# A nanobody interface with molybdopterin-guanine dinucleotide biosynthesis protein B

The target, from an Elusimicrobiota bacterium: MRTARAAAKTPVLSIIGRSGSGKTALLVRLVRRLSRKGWRIGTIKHCRHGFEADRPGKDSFRHFQAGASASMAVSPKMLAVVRRLKCPLSLASVVKEHLPGMDLVLAEGFKRERFPRIEVWRRAVGEAPVTAPGDARLVALVTDRPLPGYRQPQFHPSRVQDIVEFIEEEFL

The starting binder, a 116-residue nanobody: EVQLVESGGGQVETGGSLRLSCQASGSISRILSQAWFRQRPGKEREFVATIYVSSGATTYGSSVKGRFTISRDNAKSTVYLQMNSLKPEDTAVYYCYALIASGESWGQGTQVTVSS

Predicted starting complex, target first:
Amino acid sequence: MRTARAAAKTPVLSIIGRSGSGKTALLVRLVRRLSRKGWRIGTIKHCRHGFEADRPGKDSFRHFQAGASASMAVSPKMLAVVRRLKCPLSLASVVKEHLPGMDLVLAEGFKRERFPRIEVWRRAVGEAPVTAPGDARLVALVTDRPLPGYRQPQFHPSRVQDIVEFIEEEFL
Amino acid sequence: EVQLVESGGGQVETGGSLRLSCQASGSISRILSQAWFRQRPGKEREFVATIYVSSGATTYGSSVKGRFTISRDNAKSTVYLQMNSLKPEDTAVYYCYALIASGESWGQGTQVTVSS
Repeated sequence: MRTARAAAKTPVLSIIGRSGSGKTALLVRLVRRLSRKGWRIGTIKHCRHGFEADRPGKDSFRHFQAGASASMAVSPKMLAVVRRLKCPLSLASVVKEHLPGMDLVLAEGFKRERFPRIEVWRRAVGEAPVTAPGDARLVALVTDRPLPGYRQPQFHPSRVQDIVEFIEEEFL
Repeated sequence: EVQLVESGGGQVETGGSLRLSCQASGSISRILSQAWFRQRPGKEREFVATIYVSSGATTYGSSVKGRFTISRDNAKSTVYLQMNSLKPEDTAVYYCYALIASGESWGQGTQVTVSS
């Protein structure tokens, strides 16, 4: 039985990495494993250049494109909401307002936010990690080769179970 | 929710030593790391030292490595910064920092002044 978190703020863990590092692939595998274990997992992705939440031609997309401030699609098992924002939302505010009741939120990106992070790094990307070795926010690395200078735990991306166990121990 | 209380700041001559303390209080069952930062007059806040709670591993900024030591008393949830061989360039407001699963917390800062 998981501990109730009604009085404490929801844990949030960012998955950071340069383009092509494999951060999305890792996040998907983590969601799958953690969800199978019964954890309620929320996710957030930082879309710097915008996104389309619906396909052109769908009824809810037509409502939104016509100027609705918010539109919803509701089924017996699923809710989708698209909302126009007057100002950018912080990661903390999104978690509080839109992801209540989660055991853990995994955020893809949001590298400027002040939350714990795992950085995914691959040698093939050809650049240094985004996060400096001394950055207190960095709790672990997921790397295809050991990175000297980093004192945090380093996991190979193929060892997903080890990463899941780390997350359970430190966040759950 | 974590509250951080710093102590140990003050004035010292060049070459001297100070020890900063920062006690964490509140619900502190999941502190991931603790750190010290400093802000020198007219400068951006900069990293000084970090300790990772589970492993005990430490990292240091290049300007303080070999002179400063971060340590933690886990039973008291207190982090220390032992500052030796102090230089006028170490004059700054020193901030205690804690990373918890839901975010970060900062102390209010303590002044360290190193006189020539």

The site on the target comprised an N-terminal stretch around Lys9 to Val12, loop segments at Arg114 to Pro116, Pro133 to Val139 and Arg151 to Gln152, and the helical residues Glu170 and Phe171. Numbering ran sequentially along each chain and followed no antibody scheme.

Every structure and effect on binding described here came from computation, not experiment. Each variant was built on, and compared with, the best design up to that point, called the working design.

## CDR3 and CDR2 around the target's Ala136

The first variant was Y97V+E104D. In the binder's CDR3, Tyr97 had rested against the target's Ala136, and Glu104 against Arg114. With both mutations, affinity was predicted to fall sharply. The complex could not be modelled reliably. Shorter side chains may have failed to reach their partners, but neither mutation could be blamed individually.

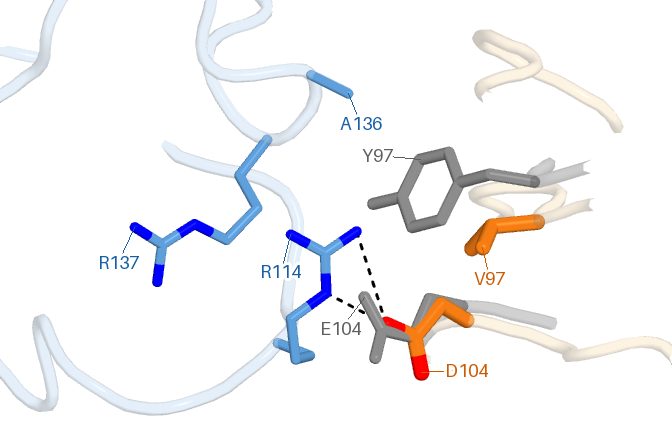
Y97V+E104D near the target's Arg114, Ala136 and Arg137, with old side chains in gray, new ones in orange and target residues in blue. The close-ups each come from a single predicted structure, whose polar contacts are dashed; a bond that most other predictions lack is treated as absent in the text.

T50L replaced a CDR2 threonine that hydrogen-bonded to the backbone of the target's Gly134 and touched Ala136. The prediction was that this weakened binding. Leucine still touched Ala136 but had no hydroxyl to offer Gly134, a likely cause. The binder's Ser33 also lost its hydrogen bond to the target's Ala136.

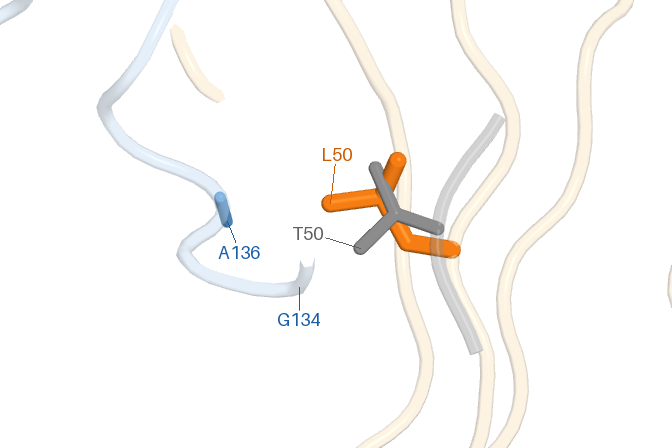
T50L beside the target's Gly134 and Ala136.

S54I+Y97R changed the binder's Ser54, hydrogen-bonded to the target's Glu170, and Tyr97, which lay against Ala136. Relative to the working design, computed affinity was greatly lowered. No dependable binding arrangement emerged. Losing the serine's hydrogen bond or bringing a positive charge near the target's Arg137 could each have contributed.

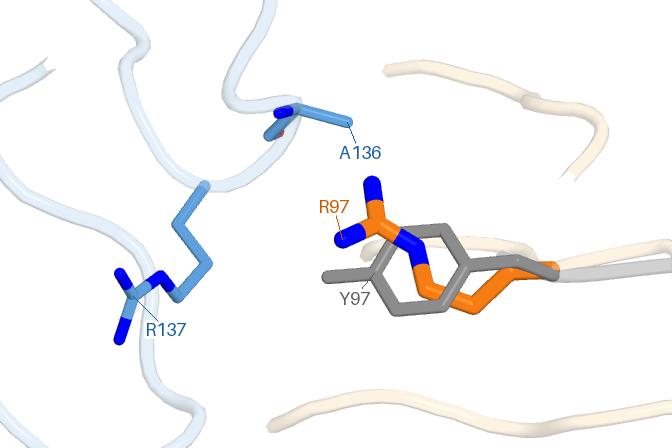
Y97R with the target's Ala136 and Arg137.

## CDR3 and the N-terminal stretch

In S102D+G103T, the binder's original Ser102 had contacted the target's Lys9, while Gly103 had only grazed Arg114, Phe115 and Pro116. The variant gave a large predicted loss of affinity, and its placement was uncertain. Although aspartate might complement lysine, threonine may have crowded the loop or disfavored a backbone shape open to glycine. The two effects were not separated.

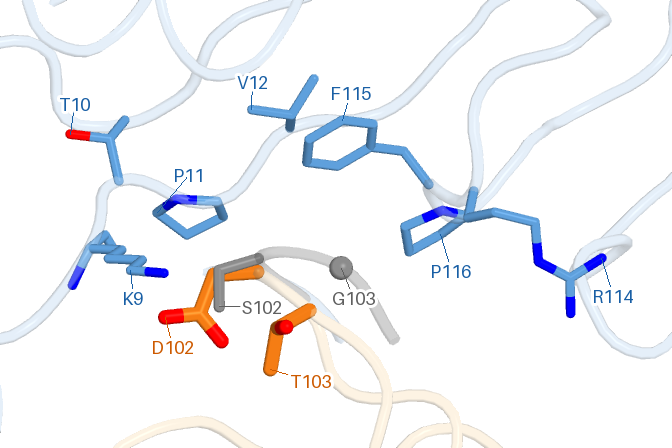
S102D+G103T among the target's Lys9 to Val12 and Arg114 to Pro116.

A101I enlarged a binder alanine that touched the target's Pro11 and Phe171 and shared a backbone hydrogen bond with Val12. For this binder, the mutation was predicted to help binding, and it entered the working design. Isoleucine kept the same partners and probably filled the nonpolar space between the two rings more fully, although contacts also shifted in CDR1 and CDR2.

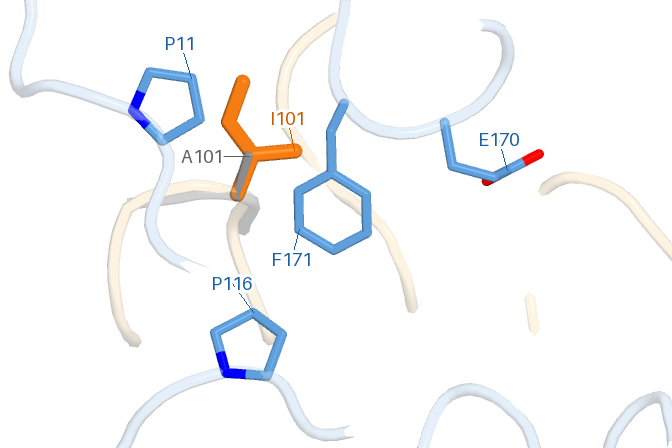
A101I with the target's Pro11, Pro116, Glu170 and Phe171.

## The surface around the target's Pro116

L32V shortened a CDR1 leucine that lay against the target's Pro116, Glu170 and Phe171. With valine there, affinity was expected to drop steeply. Only the Phe171 contact survived, suggesting that leucine's extra length let it span this patch. Leu32 stayed.

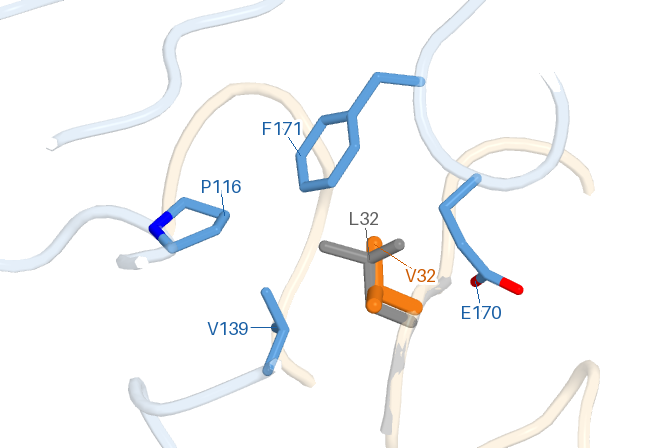
L32V facing the target's Pro116, Val139, Glu170 and Phe171.

L99I+S102Y altered the binder's Leu99, in contact with the target's Pro116 and Arg137, and Ser102, next to Lys9. The calculation suggested stronger binding, and both mutations were carried forward. Ile99 additionally reached Ala136, while Tyr102 remained against Lys9. The binder's Ser33 and Thr50 gained hydrogen bonds to the target backbone as Arg30 and Tyr52 lost others. Isoleucine's branching may have seated the binder better, though this pair alone could not assign the credit.

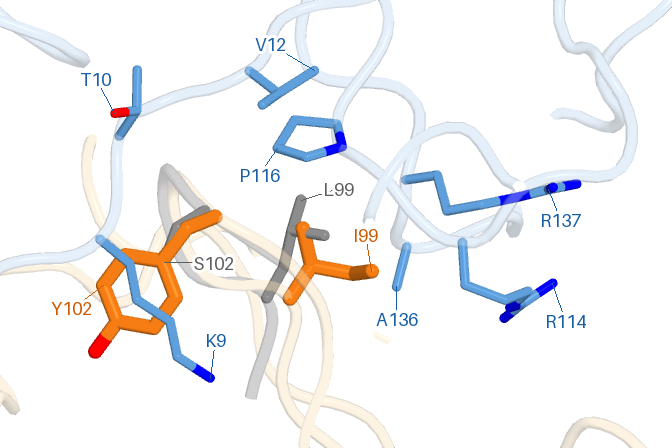
L99I+S102Y with target residues including Lys9, Pro116, Ala136 and Arg137.

## Along the target's Pro133 to Val139 loop

T59L replaced a CDR2 threonine that by then rested on the target's Pro133 and Gly134. Modelled affinity was neither appreciably raised nor lowered. Leucine kept those neighbors and added Arg151, so an extra contact did not guarantee a benefit. The working design retained Thr59.

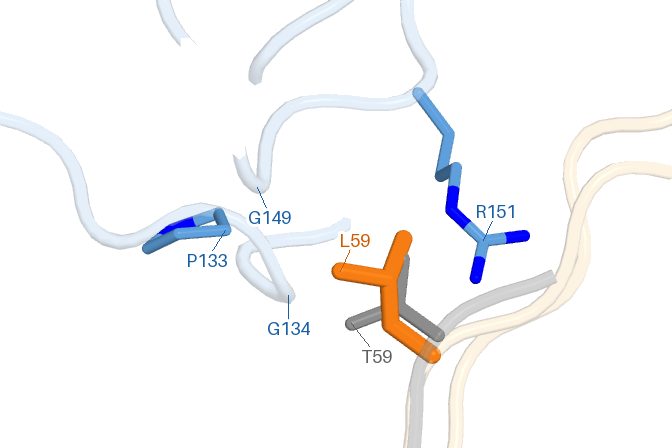
T59L near the target's Pro133, Gly134 and Arg151.

I99L+Y102F changed the binder's Ile99, which touched the target's Pro116, Ala136 and Arg137, and Tyr102, which touched Lys9. The result was a predicted loss of affinity. Phe102 still met Lys9, but Leu99 no longer reached Ala136, and the binder's Thr50 lost its hold on Gly134 and Ala136. This pointed toward position 99, without excluding a role for the tyrosine hydroxyl.

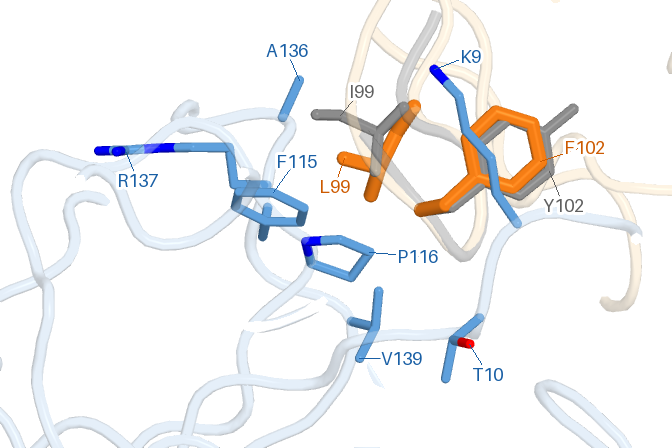
I99L+Y102F with target residues including Lys9, Pro116, Ala136 and Arg137.

T50I exchanged the binder threonine that bonded to the target's Gly134 backbone and leaned on Ala136. For this binder, the mutation was computed to hinder binding. Isoleucine kept only the Ala136 contact, and the framework's Phe47 also parted from Gly134. Since isoleucine shares threonine's branching, this result and T50L suggested that the hydroxyl, the smaller size or both mattered.

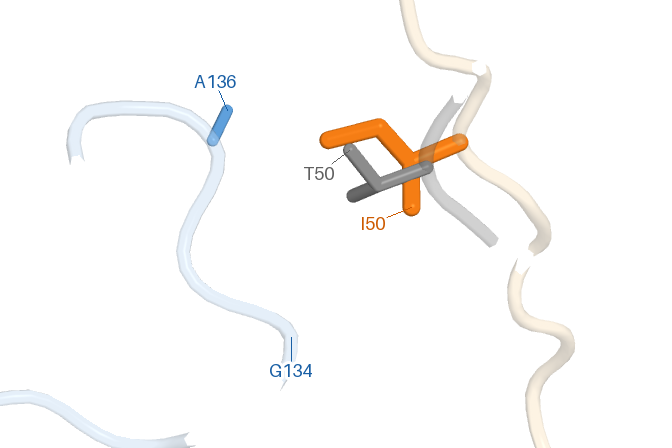
T50I beside the target's Gly134 and Ala136.

S33A+Y52I replaced two polar binder residues. Ser33 had hydrogen-bonded to the backbone of the target's Ala136, and Tyr52 to the backbones of Pro133 and Asp135 as well as to Gln152. With this pair, affinity was predicted to increase, and both joined the working design. Ala33 nestled against Ala136, Ile52 lay along Arg151 and Gln152, and the binder's Ile99 reached Phe115, although Ser54 lost its bond to Glu170. Nonpolar contact may have outweighed the lost hydrogen bonds, which have to compete with bonds to water. Neither mutation was tested alone.

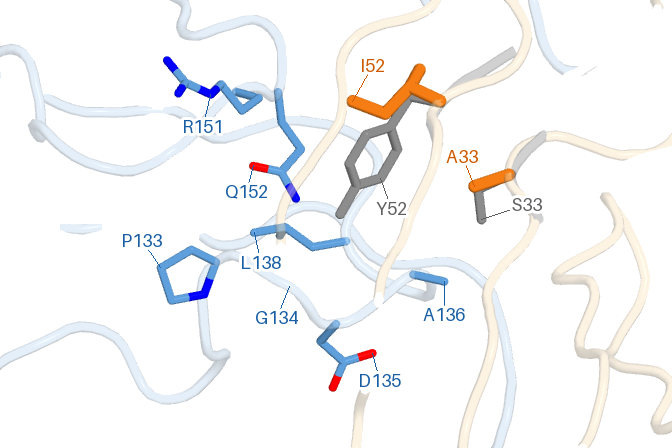
S33A+Y52I with target residues including Pro133, Asp135, Ala136, Arg151 and Gln152.

A35M+T58E changed the binder's Ala35, at the edge of contact with the target's Ala136, and Thr58, whose backbone hydrogen-bonded to Arg151. The prediction was for much weaker binding. Without a trustworthy model of the complex, contacts could not explain why. Methionine may have been too large for the space, but the glutamate could also have been responsible.

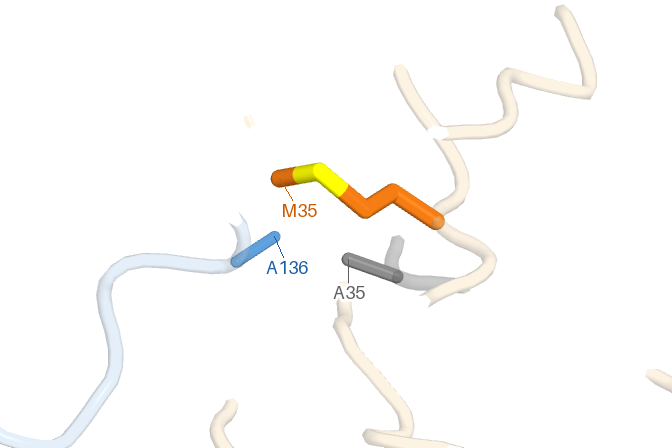
A35M next to the target's Ala136.

## CDR1 and the neighboring loops

In L32D+S54T, the binder's Leu32 had spanned the target's Pro116, Val139 and Phe171, while Ser54 had merely brushed Glu170. Relative to the working design, expected affinity was far lower. The binder could not be placed with confidence. Burying a charge in a nonpolar patch was a plausible cause, though S54T was not tested separately.

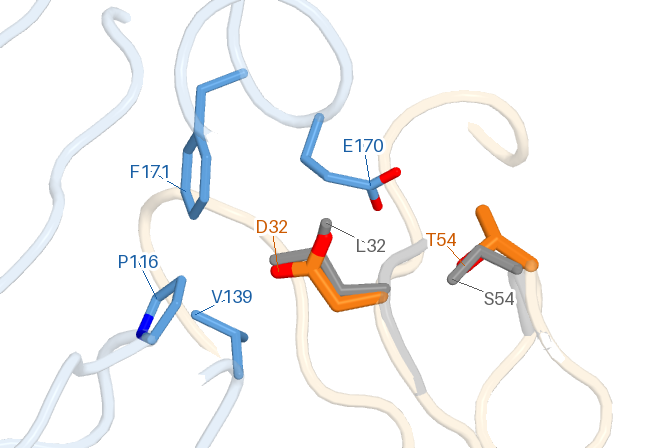
L32D+S54T laid onto the earlier design's pose, with the target's Pro116, Val139, Glu170 and Phe171.

L32N+Y97W replaced the same leucine along with the binder's Tyr97, still against the target's Ala136. This variant brought a large predicted loss of affinity and no settled binding geometry. Asparagine, though uncharged, may have been too polar for the patch, and tryptophan may have been too bulky beside Ala136.

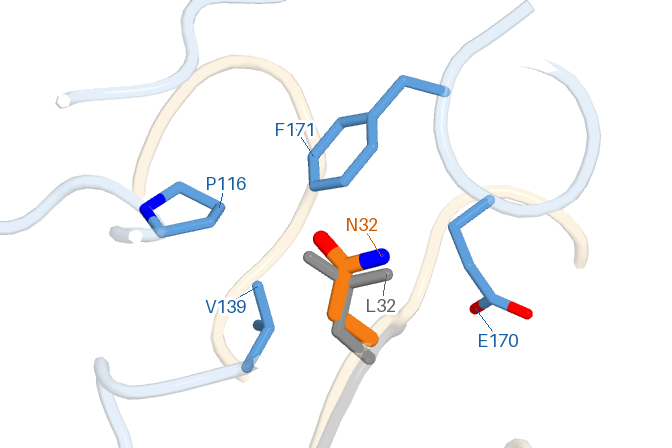
L32N facing the target's Pro116, Val139, Glu170 and Phe171.

A33I+Y102W enlarged the binder's Ala33, which touched the target's Ala136, and Tyr102, which touched Lys9. The pair was modelled as hindering binding. Both contacts persisted and Ile33 added Val139, but the binder's Thr50 lost its hydrogen bond to Gly134. Extra bulk at either position may have shifted the binder on that loop.

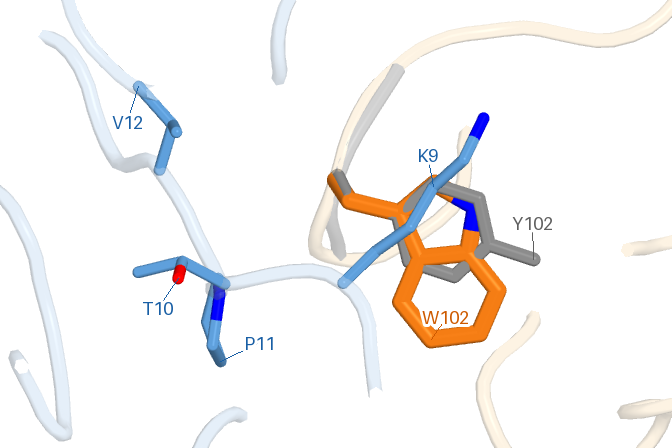
Y102W beside the target's Lys9, Thr10, Pro11 and Val12.

## CDR3 between two target loops

I99L changed only the binder isoleucine that contacted the target's Phe115, Pro116, Ala136 and Arg137. With leucine there, affinity was predicted to decrease. Leu99 missed Phe115 and Ala136, while the binder's Leu32 lost contact with Val139, Ala33 with Ala136, and Thr50 its bond to Gly134. Because the two residues are isomers, shape was the likely cause, supporting a contribution from Ile99 in the earlier pairs.

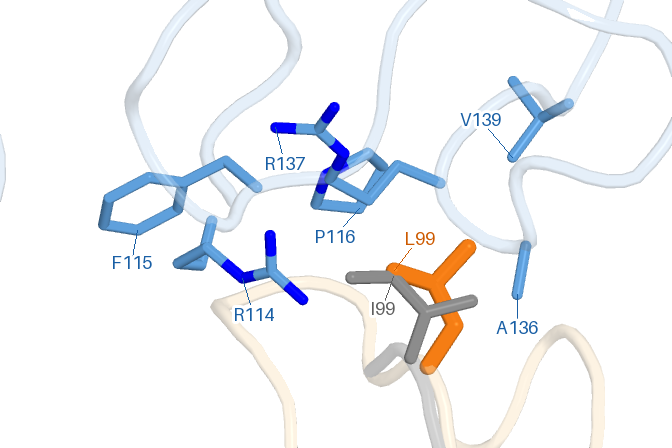
I99L among target residues including Phe115, Pro116, Ala136 and Arg137.

## The whole interface

The best design combined S33A+Y52I+L99I+A101I+S102Y. It was predicted to bind far more strongly than the starting nanobody, and its interface was modelled with confidence.

Its sequence: EVQLVESGGGQVETGGSLRLSCQASGSISRILAQAWFRQRPGKEREFVATIIVSSGATTYGSSVKGRFTISRDNAKSTVYLQMNSLKPEDTAVYYCYAIIIYGESWGQGTQVTVSS

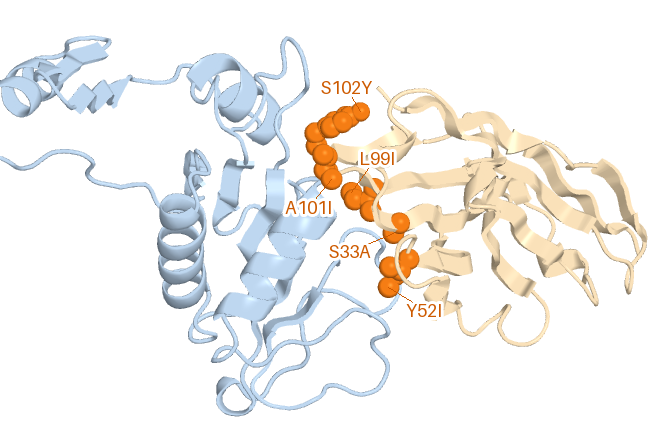
The final complex, with the target in pale blue, the binder in pale orange and side chains that differ from the start as orange spheres.

The predictions favored a binder with closely fitted nonpolar side chains: Leu32 across the target's Pro116, Val139 and Phe171, Ile99 between the Pro116 and Ala136 loops, and Ile101 against Pro11 and Phe171 with its backbone bonded to Val12. They also favored the small, polar Thr50, bonded to the target's Gly134 backbone. A small Ala33 by Ala136, an aliphatic Ile52 by Arg151 and Gln152, and an aromatic Tyr102 by Lys9 were supported only as members of pairs.

The predictions disfavored shortening the binder's Leu32, placing leucine at 99, and putting larger nonpolar residues at 50. Paired mutations argued more tentatively against polar residues at 32, bulk at 33 or 35, and replacing Tyr97 or Gly103. Position 59 accepted threonine or leucine about equally. Overall, added nonpolar bulk was no general remedy, and predicted gains seemed to depend on matching each side chain's shape to its own part of the target.